A binder for this site had to recognize a largely polar surface of mixed charge, where a hydrogen bond or salt bridge must repay the cost of displacing water. The target was a helix-turn-helix transcriptional regulator from Bacteroidota, possibly a single domain of it, and the binder was a nanobody. Structures and binding effects alike were predicted from computer models of the interface, not measured.

Target sequence: MNDKAYTKWEEMSDKSLLDTIGDFIQSHRLTQNKTQNQVAKDAGISRSTLSLLERGEKVRIDSLIQVLRVLHLLYIMDVFKIQQEISPIEYAKIKKKQRKQASHPKSKNNKKTDVEW

Starting nanobody: QVQLQESGGGLVQPGGSLRLSCAASGSVSSISWVGWYRQPPGKQREWVATINRNGTTKYADSVKGRFAISRDNAKNTVYLQMNDLKPEDTAVYYCNAEGDTGESWGQGTQVTVSS

This is the structural model for those sequences.
């Protein structure tokens, strides 16, 4: 049992999790002052697909990704990165290569302790 | 398609109240949500409140606790109760319906909050 403002995702039904995603999308769209037509057009999906997504109904995952892109929410992809242990020698080689291609740190992998949306 | 007609705007003193109405006609069964937007003088249109088909309501931070959106399905009408009005609430208020048949907008109703 969590004694802080944590959400226990494992206790939620699949529909409740879908509703959570849909509410997240709708809230961000609304606060950006965008209509469903605007977002759907920019995302390359039908407006009815966006409507299903916002209601927590089934949609293709690539449709979700396109909507996240239009709403500037792709930073959540950081939680999907697989971290690997590397040797110091391999690390030095990677650092040399990365000096030309600045990559953003993945430091946003906090536990979502700020869970309000 | 859906047609929307706003009413209830007017001039009110700070601290006062108004109730806006948005009457929908046409393909109303296709509506997934109805929302209110406002356009203050010289500014971009901004979202105010939304009521989804399942009755869930959402509000912009600037109006939470002061505005309440509700629906009367028998009259196909959505209301925006605006309490504790402030001068910054002065705007043209538009209702908007989004659904399976597309997006519809009303023509707007003026709300002016001034002493």
């Amino acid at each position: 049992m969590n004694d802080k403002a944590y959400t226990k995702w494992e206790e939620m039904s699949d529909k409740s999790l879908l509703d959570t995603i849909g509410d997240f999308i709708q809230s961000h769209r609304l606060t950006q002052n965008k209509t469903q037509n605007q977002v759907a057009k920019d995302a390359g999906i039908s407006r009815s697909t966006l409507s299903l997504l916002e209601r927590g109904e089934k949609v293709r995952i690539d449709s979700l990704i396109q909507v996240l892109r239009v709403l500037h929410l792709l930073y959540i992809m950081d939680v999907f990165k697989i971290q690997q242990e590397i040797s110091p020698i391999e690390y030095a080689k990677i650092k040399k290569k990365q000096r030309k291609q600045a990559s953003h740190p993945k430091s946003k992998n906090n536990k979502k302790t700020d869970v309000e949306w | 398609q859906v047609q929307l007609q706003e009413s209830g705007g007017g001039l009110v003193q700070p601290g006062g109240s108004l109730r806006l109405s948005c009457a929908a006609s046409g393909s109303v069964s296709s509506i997934s949500w109805v929302g209110w937007y406002r356009q203050p003088p010289g500014k971009q249109r901004e979202w105010v409140a939304t009521i989804n088909r399942n009755g869930t309501t959402k509000y912009a931070d600037s109006v939470k606790g002061r505005f309440a959106i509700s629906r009367d399905n028998a009259k196909n009408t959505v209301y925006l109760q605006m309490n504790d009005l402030k001068p910054e609430d002065t705007a043209v208020y538009y209702c908007n319906a989004e659904g399976d048949t597309g997006e519809s907008w009303g023509q707007g109703t003026q709300v002016t909050v001034s002493s």

Residues are numbered sequentially along each chain, not by an antibody scheme. On the target, one helical stretch presented Asp23, Gln26, Ser27, Arg29 and Leu30. A loop containing Asn33 and Thr35 led to further helical residues, including Gln36, Asn37, Arg47, Glu54 and Arg55. Each variant was built on, and compared with, the best design so far, called the reference.

## Variant 1: position 32

With S32H in CDR1, the nanobody was expected to be a much stronger binder. Its Ser32 had hydrogen-bonded to the target's Arg55, whereas histidine packed against that arginine. A flat imidazole ring offers more contact surface than a hydroxyl, which probably suited the long, flat-tipped arginine side chain. This variant became the reference.

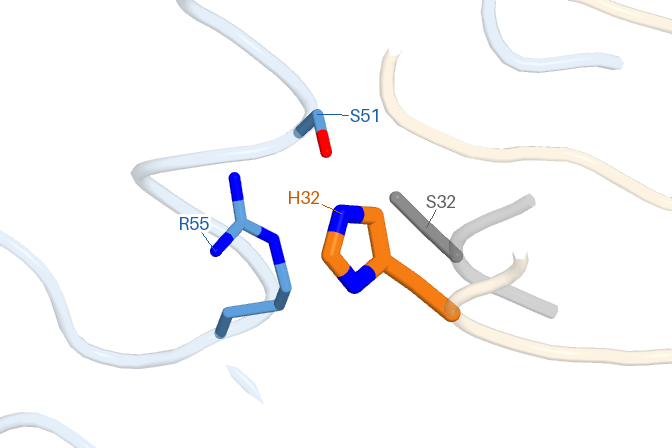
S32H beside the target's Ser51 and Arg55, with the old side chain gray, the new one orange and target residues blue. In every panel, a dashed line is a polar contact in that particular model; the discussion ignores those that don't recur across predictions.

## Variant 2: positions 52 and 99

N52R in CDR2 and G99P in CDR3 together came out behind in the prediction. Binder position 52 exchanged a hydrogen bond to the target's Gln26 for a salt bridge to Asp23, while proline preserved the backbone hydrogen bond from position 99 to the target's Arg47. The lost bond or a stiffened loop may have outweighed the new charge pair. Neither change was kept.

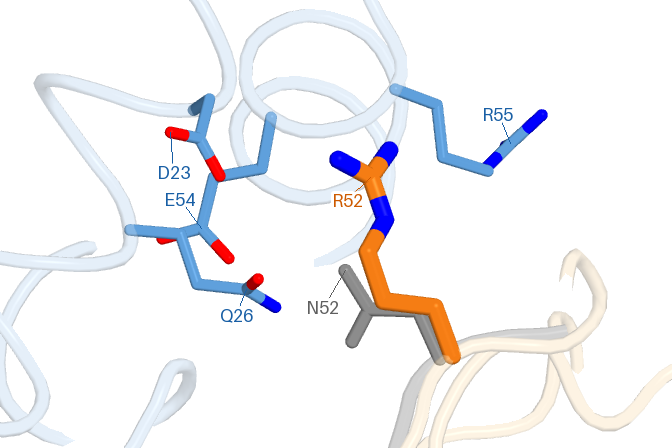
N52R with the target's Asp23, Gln26, Glu54 and Arg55.

## Variant 3: positions 99 and 102

The CDR3 pair G99T and G102F was expected to give a weaker binder. Thr99 retained the backbone bond to the target's Arg47, and Phe102 only grazed that residue, as glycine had. The binder's Asp100 even gained a salt bridge to the target's Arg55. The contacts did not explain the setback, and the reference stood.

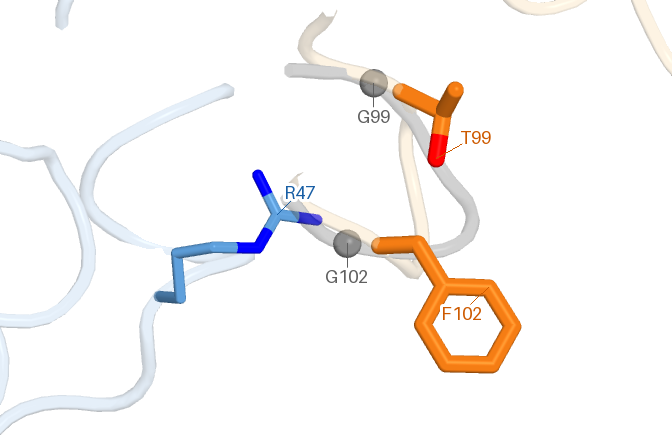
G99T and G102F near the target's Arg47.

## Variant 4: positions 58 and 99

Combining K58Y in CDR2 with G99Y left the design far behind in the prediction. The binder's Lys58 had formed a salt bridge with the target's Asp23 and hydrogen bonds with Gln26 and Ser27; uncharged tyrosine merely brushed Asp23 and Gln26. Tyr99 kept its backbone bond, but the binder's Glu103 stopped packing against the target's Thr35. Losing the lysine's network was a plausible cause, though not an isolated one. Both changes were dropped.

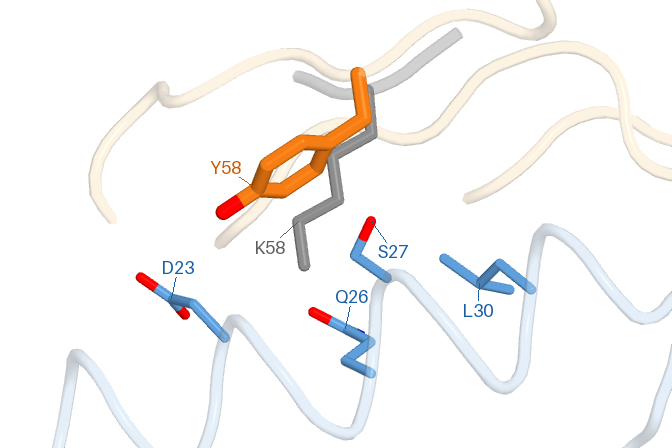
K58Y with the target's Asp23, Gln26, Ser27 and Leu30.

## Variant 5: positions 52 and 99

A variant carrying N52H and G99Y was expected to bind more weakly and was set aside. His52 had no lasting target contact in place of the asparagine's bond to the target's Gln26. Tyr99 again reached the target's Arg47 through its backbone, an interaction that needs no aromatic ring. Either change could have been responsible.

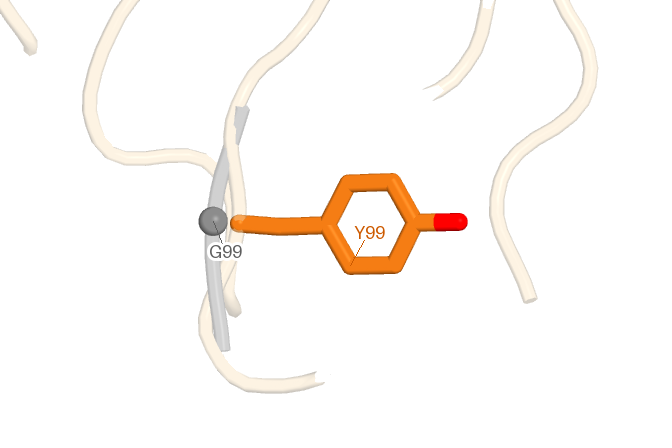
G99Y, with the old binder superposed on the new pose and no target residue close enough to draw.

## Variant 6: position 58

K58E alone came out far behind in the prediction. Where the binder's lysine had engaged the target's Asp23, Gln26 and Ser27, the glutamate variant yielded no reliable docked arrangement. Reversing the charge presumably replaced attraction to Asp23 with repulsion, while also removing a hydrogen-bond donor. Lys58 stayed.

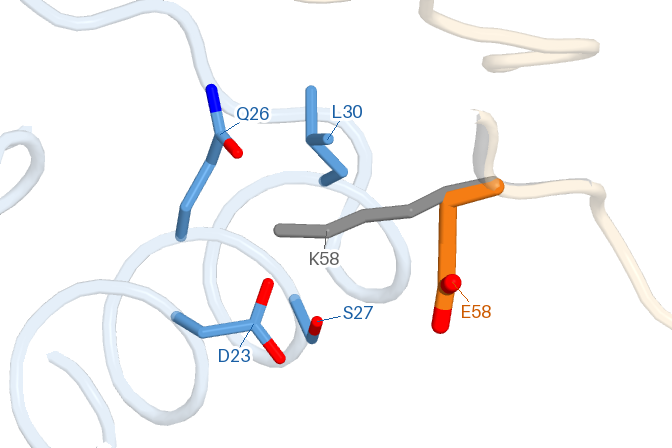
K58E superposed on the earlier design's pose, with the target's Asp23, Gln26, Ser27 and Leu30.

## Variant 7: positions 98 and 99

E98R with G99I, both in CDR3, was expected to make a much weaker binder. The binder's Glu98 had paired with the target's Arg29, packed against Gln36 and hydrogen-bonded to its backbone. The variant could not be placed on the target with confidence. An arginine facing Arg29 would be electrostatically unfavorable, although isoleucine may have contributed. The pair was discarded.

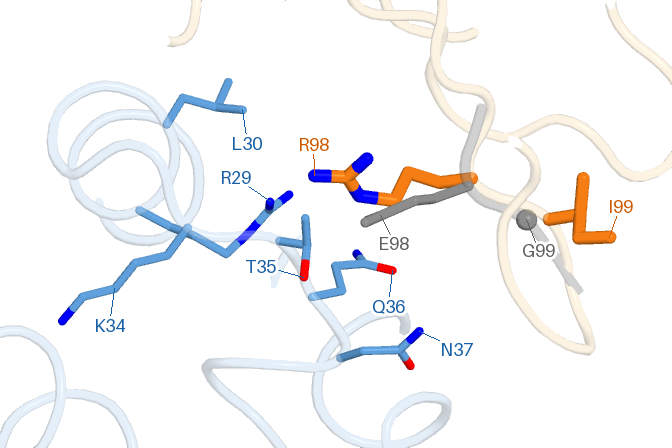
E98R and G99I superposed on the earlier design's pose, with the target's Arg29, Leu30, Lys34, Thr35, Gln36 and Asn37.

## Variant 8: position 100

D100N in CDR3 came out about level in the prediction. In the reference, the binder's Asp100 only skimmed the target's Arg47 and Arg55. Asparagine made a backbone hydrogen bond to Arg47, and the binder's Trp33 gained packing against the target's Gln36. The negative charge apparently contributed little here, but removing it brought no advantage, so Asp100 remained.

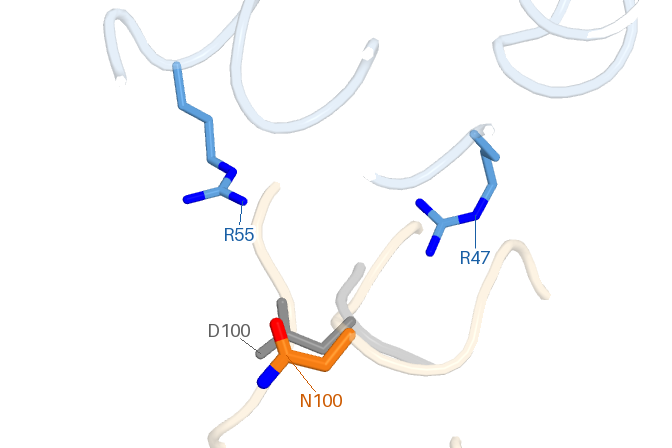
D100N near the target's Arg47 and Arg55.

## Variant 9: position 53

The CDR2 change R53K was expected to yield a stronger binder. Neither arginine nor lysine held a persistent contact with the target, and both carry a positive charge, so the contacts offered no explanation. Lys53 was carried forward in the new reference.

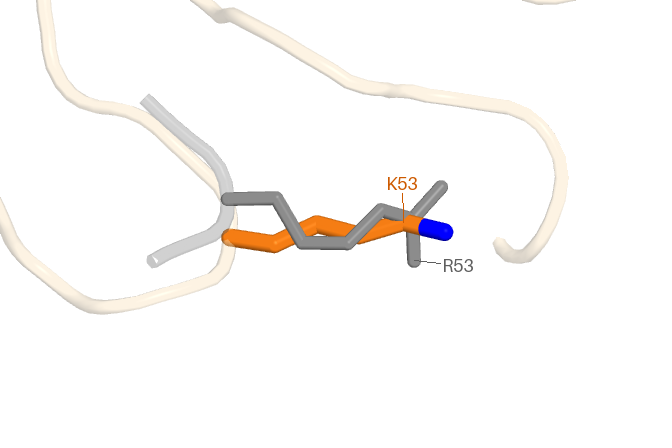
R53K, with no target residue close enough to draw.

## Variant 10: positions 99 and 102

With G99F and G102Y, the design fell behind in the prediction. Phe99 lost the backbone bond to the target's Arg47, and Tyr102 scarcely reached that residue. The binder's Trp33 left the target's Gln26, Glu54 and Arg55 for Gln36, while binder residues Asn52 and Glu98 picked up contacts with the target's Gln26 and Arg47, respectively. The two rings seemed to rearrange the interface without gripping it themselves, and neither was retained.

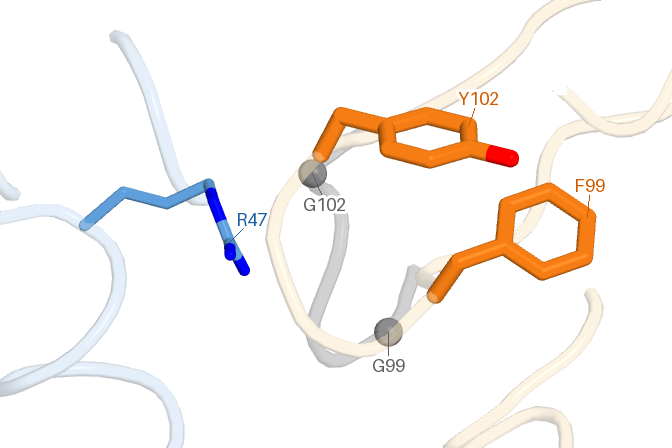
G99F and G102Y near the target's Arg47.

## Variant 11: position 54

N54G in CDR2 was expected to leave binding essentially unchanged. This binder position had no regular partner on the target with or without its side chain, consistent with a minor role in recognition. The reference kept Asn54.

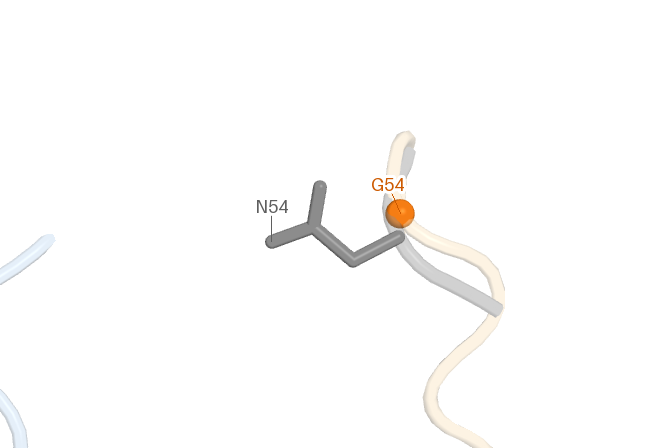
N54G, with no target residue near enough to show.

## Variant 12: positions 34 and 52

V34T in CDR1 together with N52S came out ahead in the prediction. Neither position was in steady contact before or after; in this reference, the binder's Asn52 no longer held the target's Gln26. Elsewhere, the binder's Glu103 gained hydrogen bonds to the target's Thr35 and the Asn37 backbone, while Asp100 lost a backbone bond to the target's Arg47. The benefit may have been indirect and could not be assigned to one change. Both entered the reference.

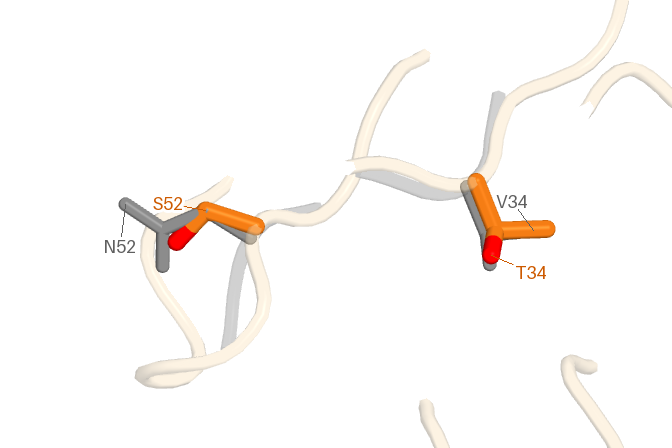
V34T and N52S, with no target residue close enough to draw.

## Variant 13: positions 58 and 99

K58P and G99I produced what was expected to be a far weaker binder. Pro58 made only glancing contact with the target's Ser27, and Ile99 gave up the bond to Arg47, hardly reaching Arg55. The nanobody shifted: its Thr50 packed against the target's Leu30, and its Glu98 abandoned the target's Arg29 and Gln36 for Arg47 and Ser51. These substitutes apparently could not replace the original polar anchors, and the variant was dropped.

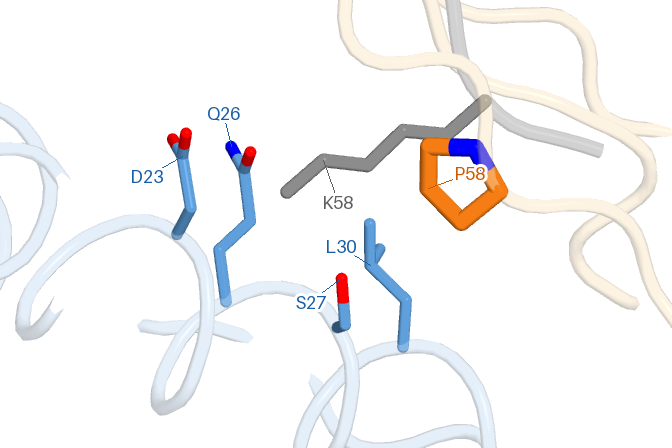
K58P with the target's Asp23, Gln26, Ser27 and Leu30.

## Variant 14: position 99

On its own, G99S finished roughly even with the reference in the prediction. Serine preserved the backbone bond to the target's Arg47. The binder's Trp33, Glu98 and Asp100 gained hydrogen bonds to the target's Gln26, Gln36 and Arg47, respectively, while its Glu103 lost the one to Thr35. A small side chain thus appeared tolerable, but the change was not adopted at this point.

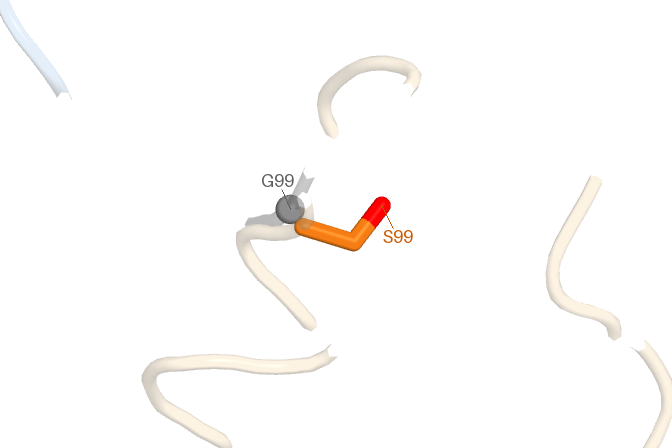
G99S, with no target residue near enough to show.

## Variant 15: positions 58 and 100

The combination of K58N and D100E came out well behind in the prediction, by a large margin. Asn58 kept a hydrogen bond to the target's Ser27 but lost Asp23 and Gln26. Glu100 lacked the salt bridge that aspartate made to the target's Arg55 in this reference, and the binder's Glu103 lost its bonds to the target's Thr35 and Asn37. A short, neutral amide was probably a poor substitute for lysine, though the losses could not be separated. Neither change was kept.

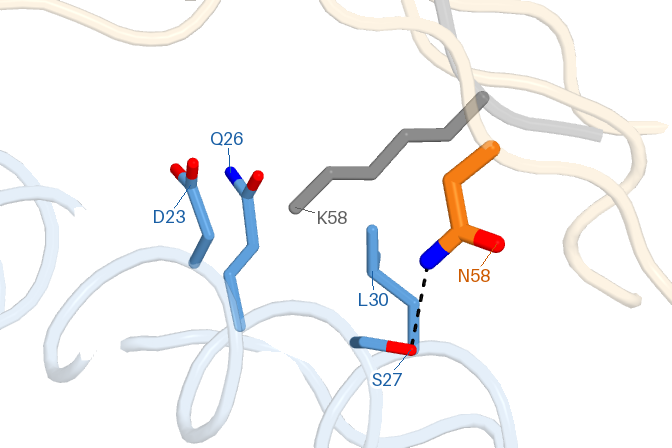
K58N with the target's Asp23, Gln26, Ser27 and Leu30.

## Variant 16: position 102

With G102L, the nanobody was expected to bind about as well as the reference, which stood. Leucine, like glycine, only grazed the target's Arg47. The binder's Tyr37 gained packing against the target's Thr35, and its Asp100 gained backbone bonds to the target's Arg47 and Ser48, without net benefit. This tolerance of bulk hinted that position 99 had been the costlier site in variants 3 and 10, although those carried aromatic rings at 102.

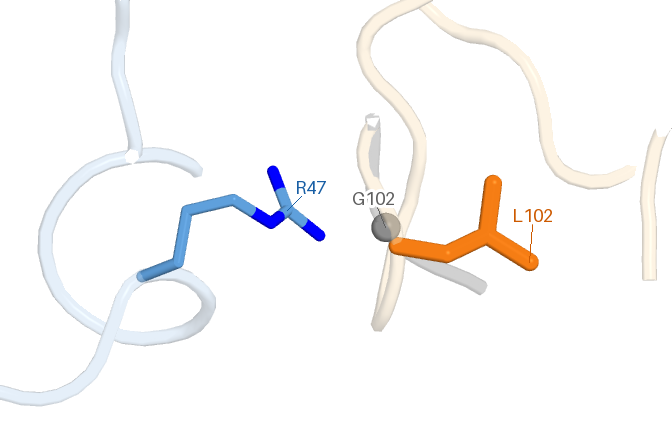
G102L near the target's Arg47.

## Variant 17: position 50

T50R in CDR2 came out behind in the prediction. Threonine had only brushed the target's Leu30, whereas arginine packed against it, paired with Asp23 and hydrogen-bonded to Gln26. However, the binder's Lys58 lost its own bond to Gln26. The arginine may have competed for partners that the lysine already served, crowding two positive charges together. Thr50 was retained.

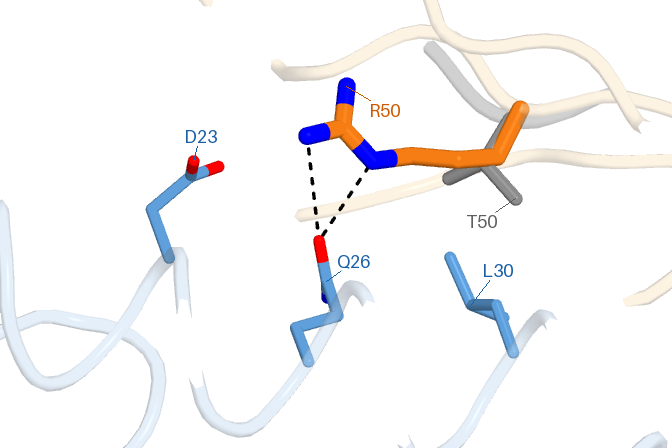
T50R with the target's Asp23, Gln26 and Leu30.

## Variant 18: positions 33 and 99

W33N in CDR1, joined with G99S, was expected to give a stronger binder. The binder's Trp33 had packed against the target's Gln26, Glu54 and Arg55; asparagine only skimmed Gln26. Ser99 kept the backbone bond to the target's Arg47, and the binder's Asp100 gained one. The binder's Glu98 and Glu103 added contacts with the target's Gln36, although Glu103 lost its bond to Thr35. Since G99S alone had been neutral on the same reference, the gain pointed to W33N, by itself or in concert with serine. A large, mostly nonpolar ring may have fitted poorly among these polar residues. Both changes were kept.

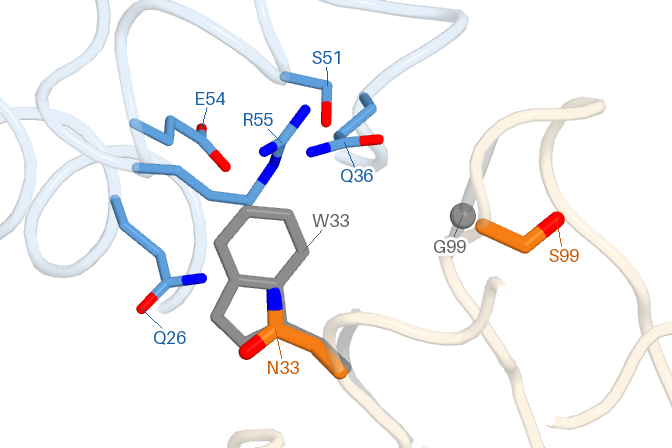
W33N and G99S with the target's Gln26, Gln36, Ser51, Glu54 and Arg55.

## What the predictions favored

The best design overall was variant 18, carrying S32H, W33N, V34T, N52S, R53K and G99S. Its interface was modelled with confidence, and it was expected to be a much stronger binder than the starting nanobody.

Final nanobody: QVQLQESGGGLVQPGGSLRLSCAASGSVSSIHNTGWYRQPPGKQREWVATISKNGTTKYADSVKGRFAISRDNAKNTVYLQMNDLKPEDTAVYYCNAESDTGESWGQGTQVTVSS

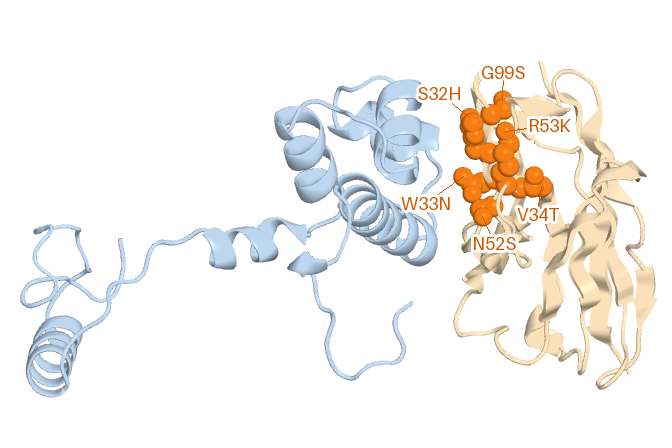
The final complex, with the target pale blue, the binder pale orange and side chains that differ from the start as orange spheres.

The predictions favored two charged anchors on the binder: Lys58 against the target's Asp23, Gln26 and Ser27, and, on less direct evidence, Glu98 against Arg29 and Gln36. They also favored a histidine ring at binder position 32, lying against the target's Arg55. The binder's Glu103 engaged the target's Thr35, Gln36 and Asn37, while the backbone at binder positions 99 and 100 held Arg47. Untested framework residues completed the interface, with Trp47 against the target's Leu30, Thr31 and Asn33, Tyr37 and Trp105 against Thr35, and Arg45 bonded to Gln38.

Smaller polar residues were preferred at binder position 33, and glycine or serine at 99, where anything larger appeared only in paired changes that fell behind. Lys53 and the Thr34–Ser52 pair helped in the prediction without steady contacts of their own. The predictions argued against replacing Lys58, reversing the charge at 98, or bringing an arginine toward the target's Asp23 when the lysine already occupied it.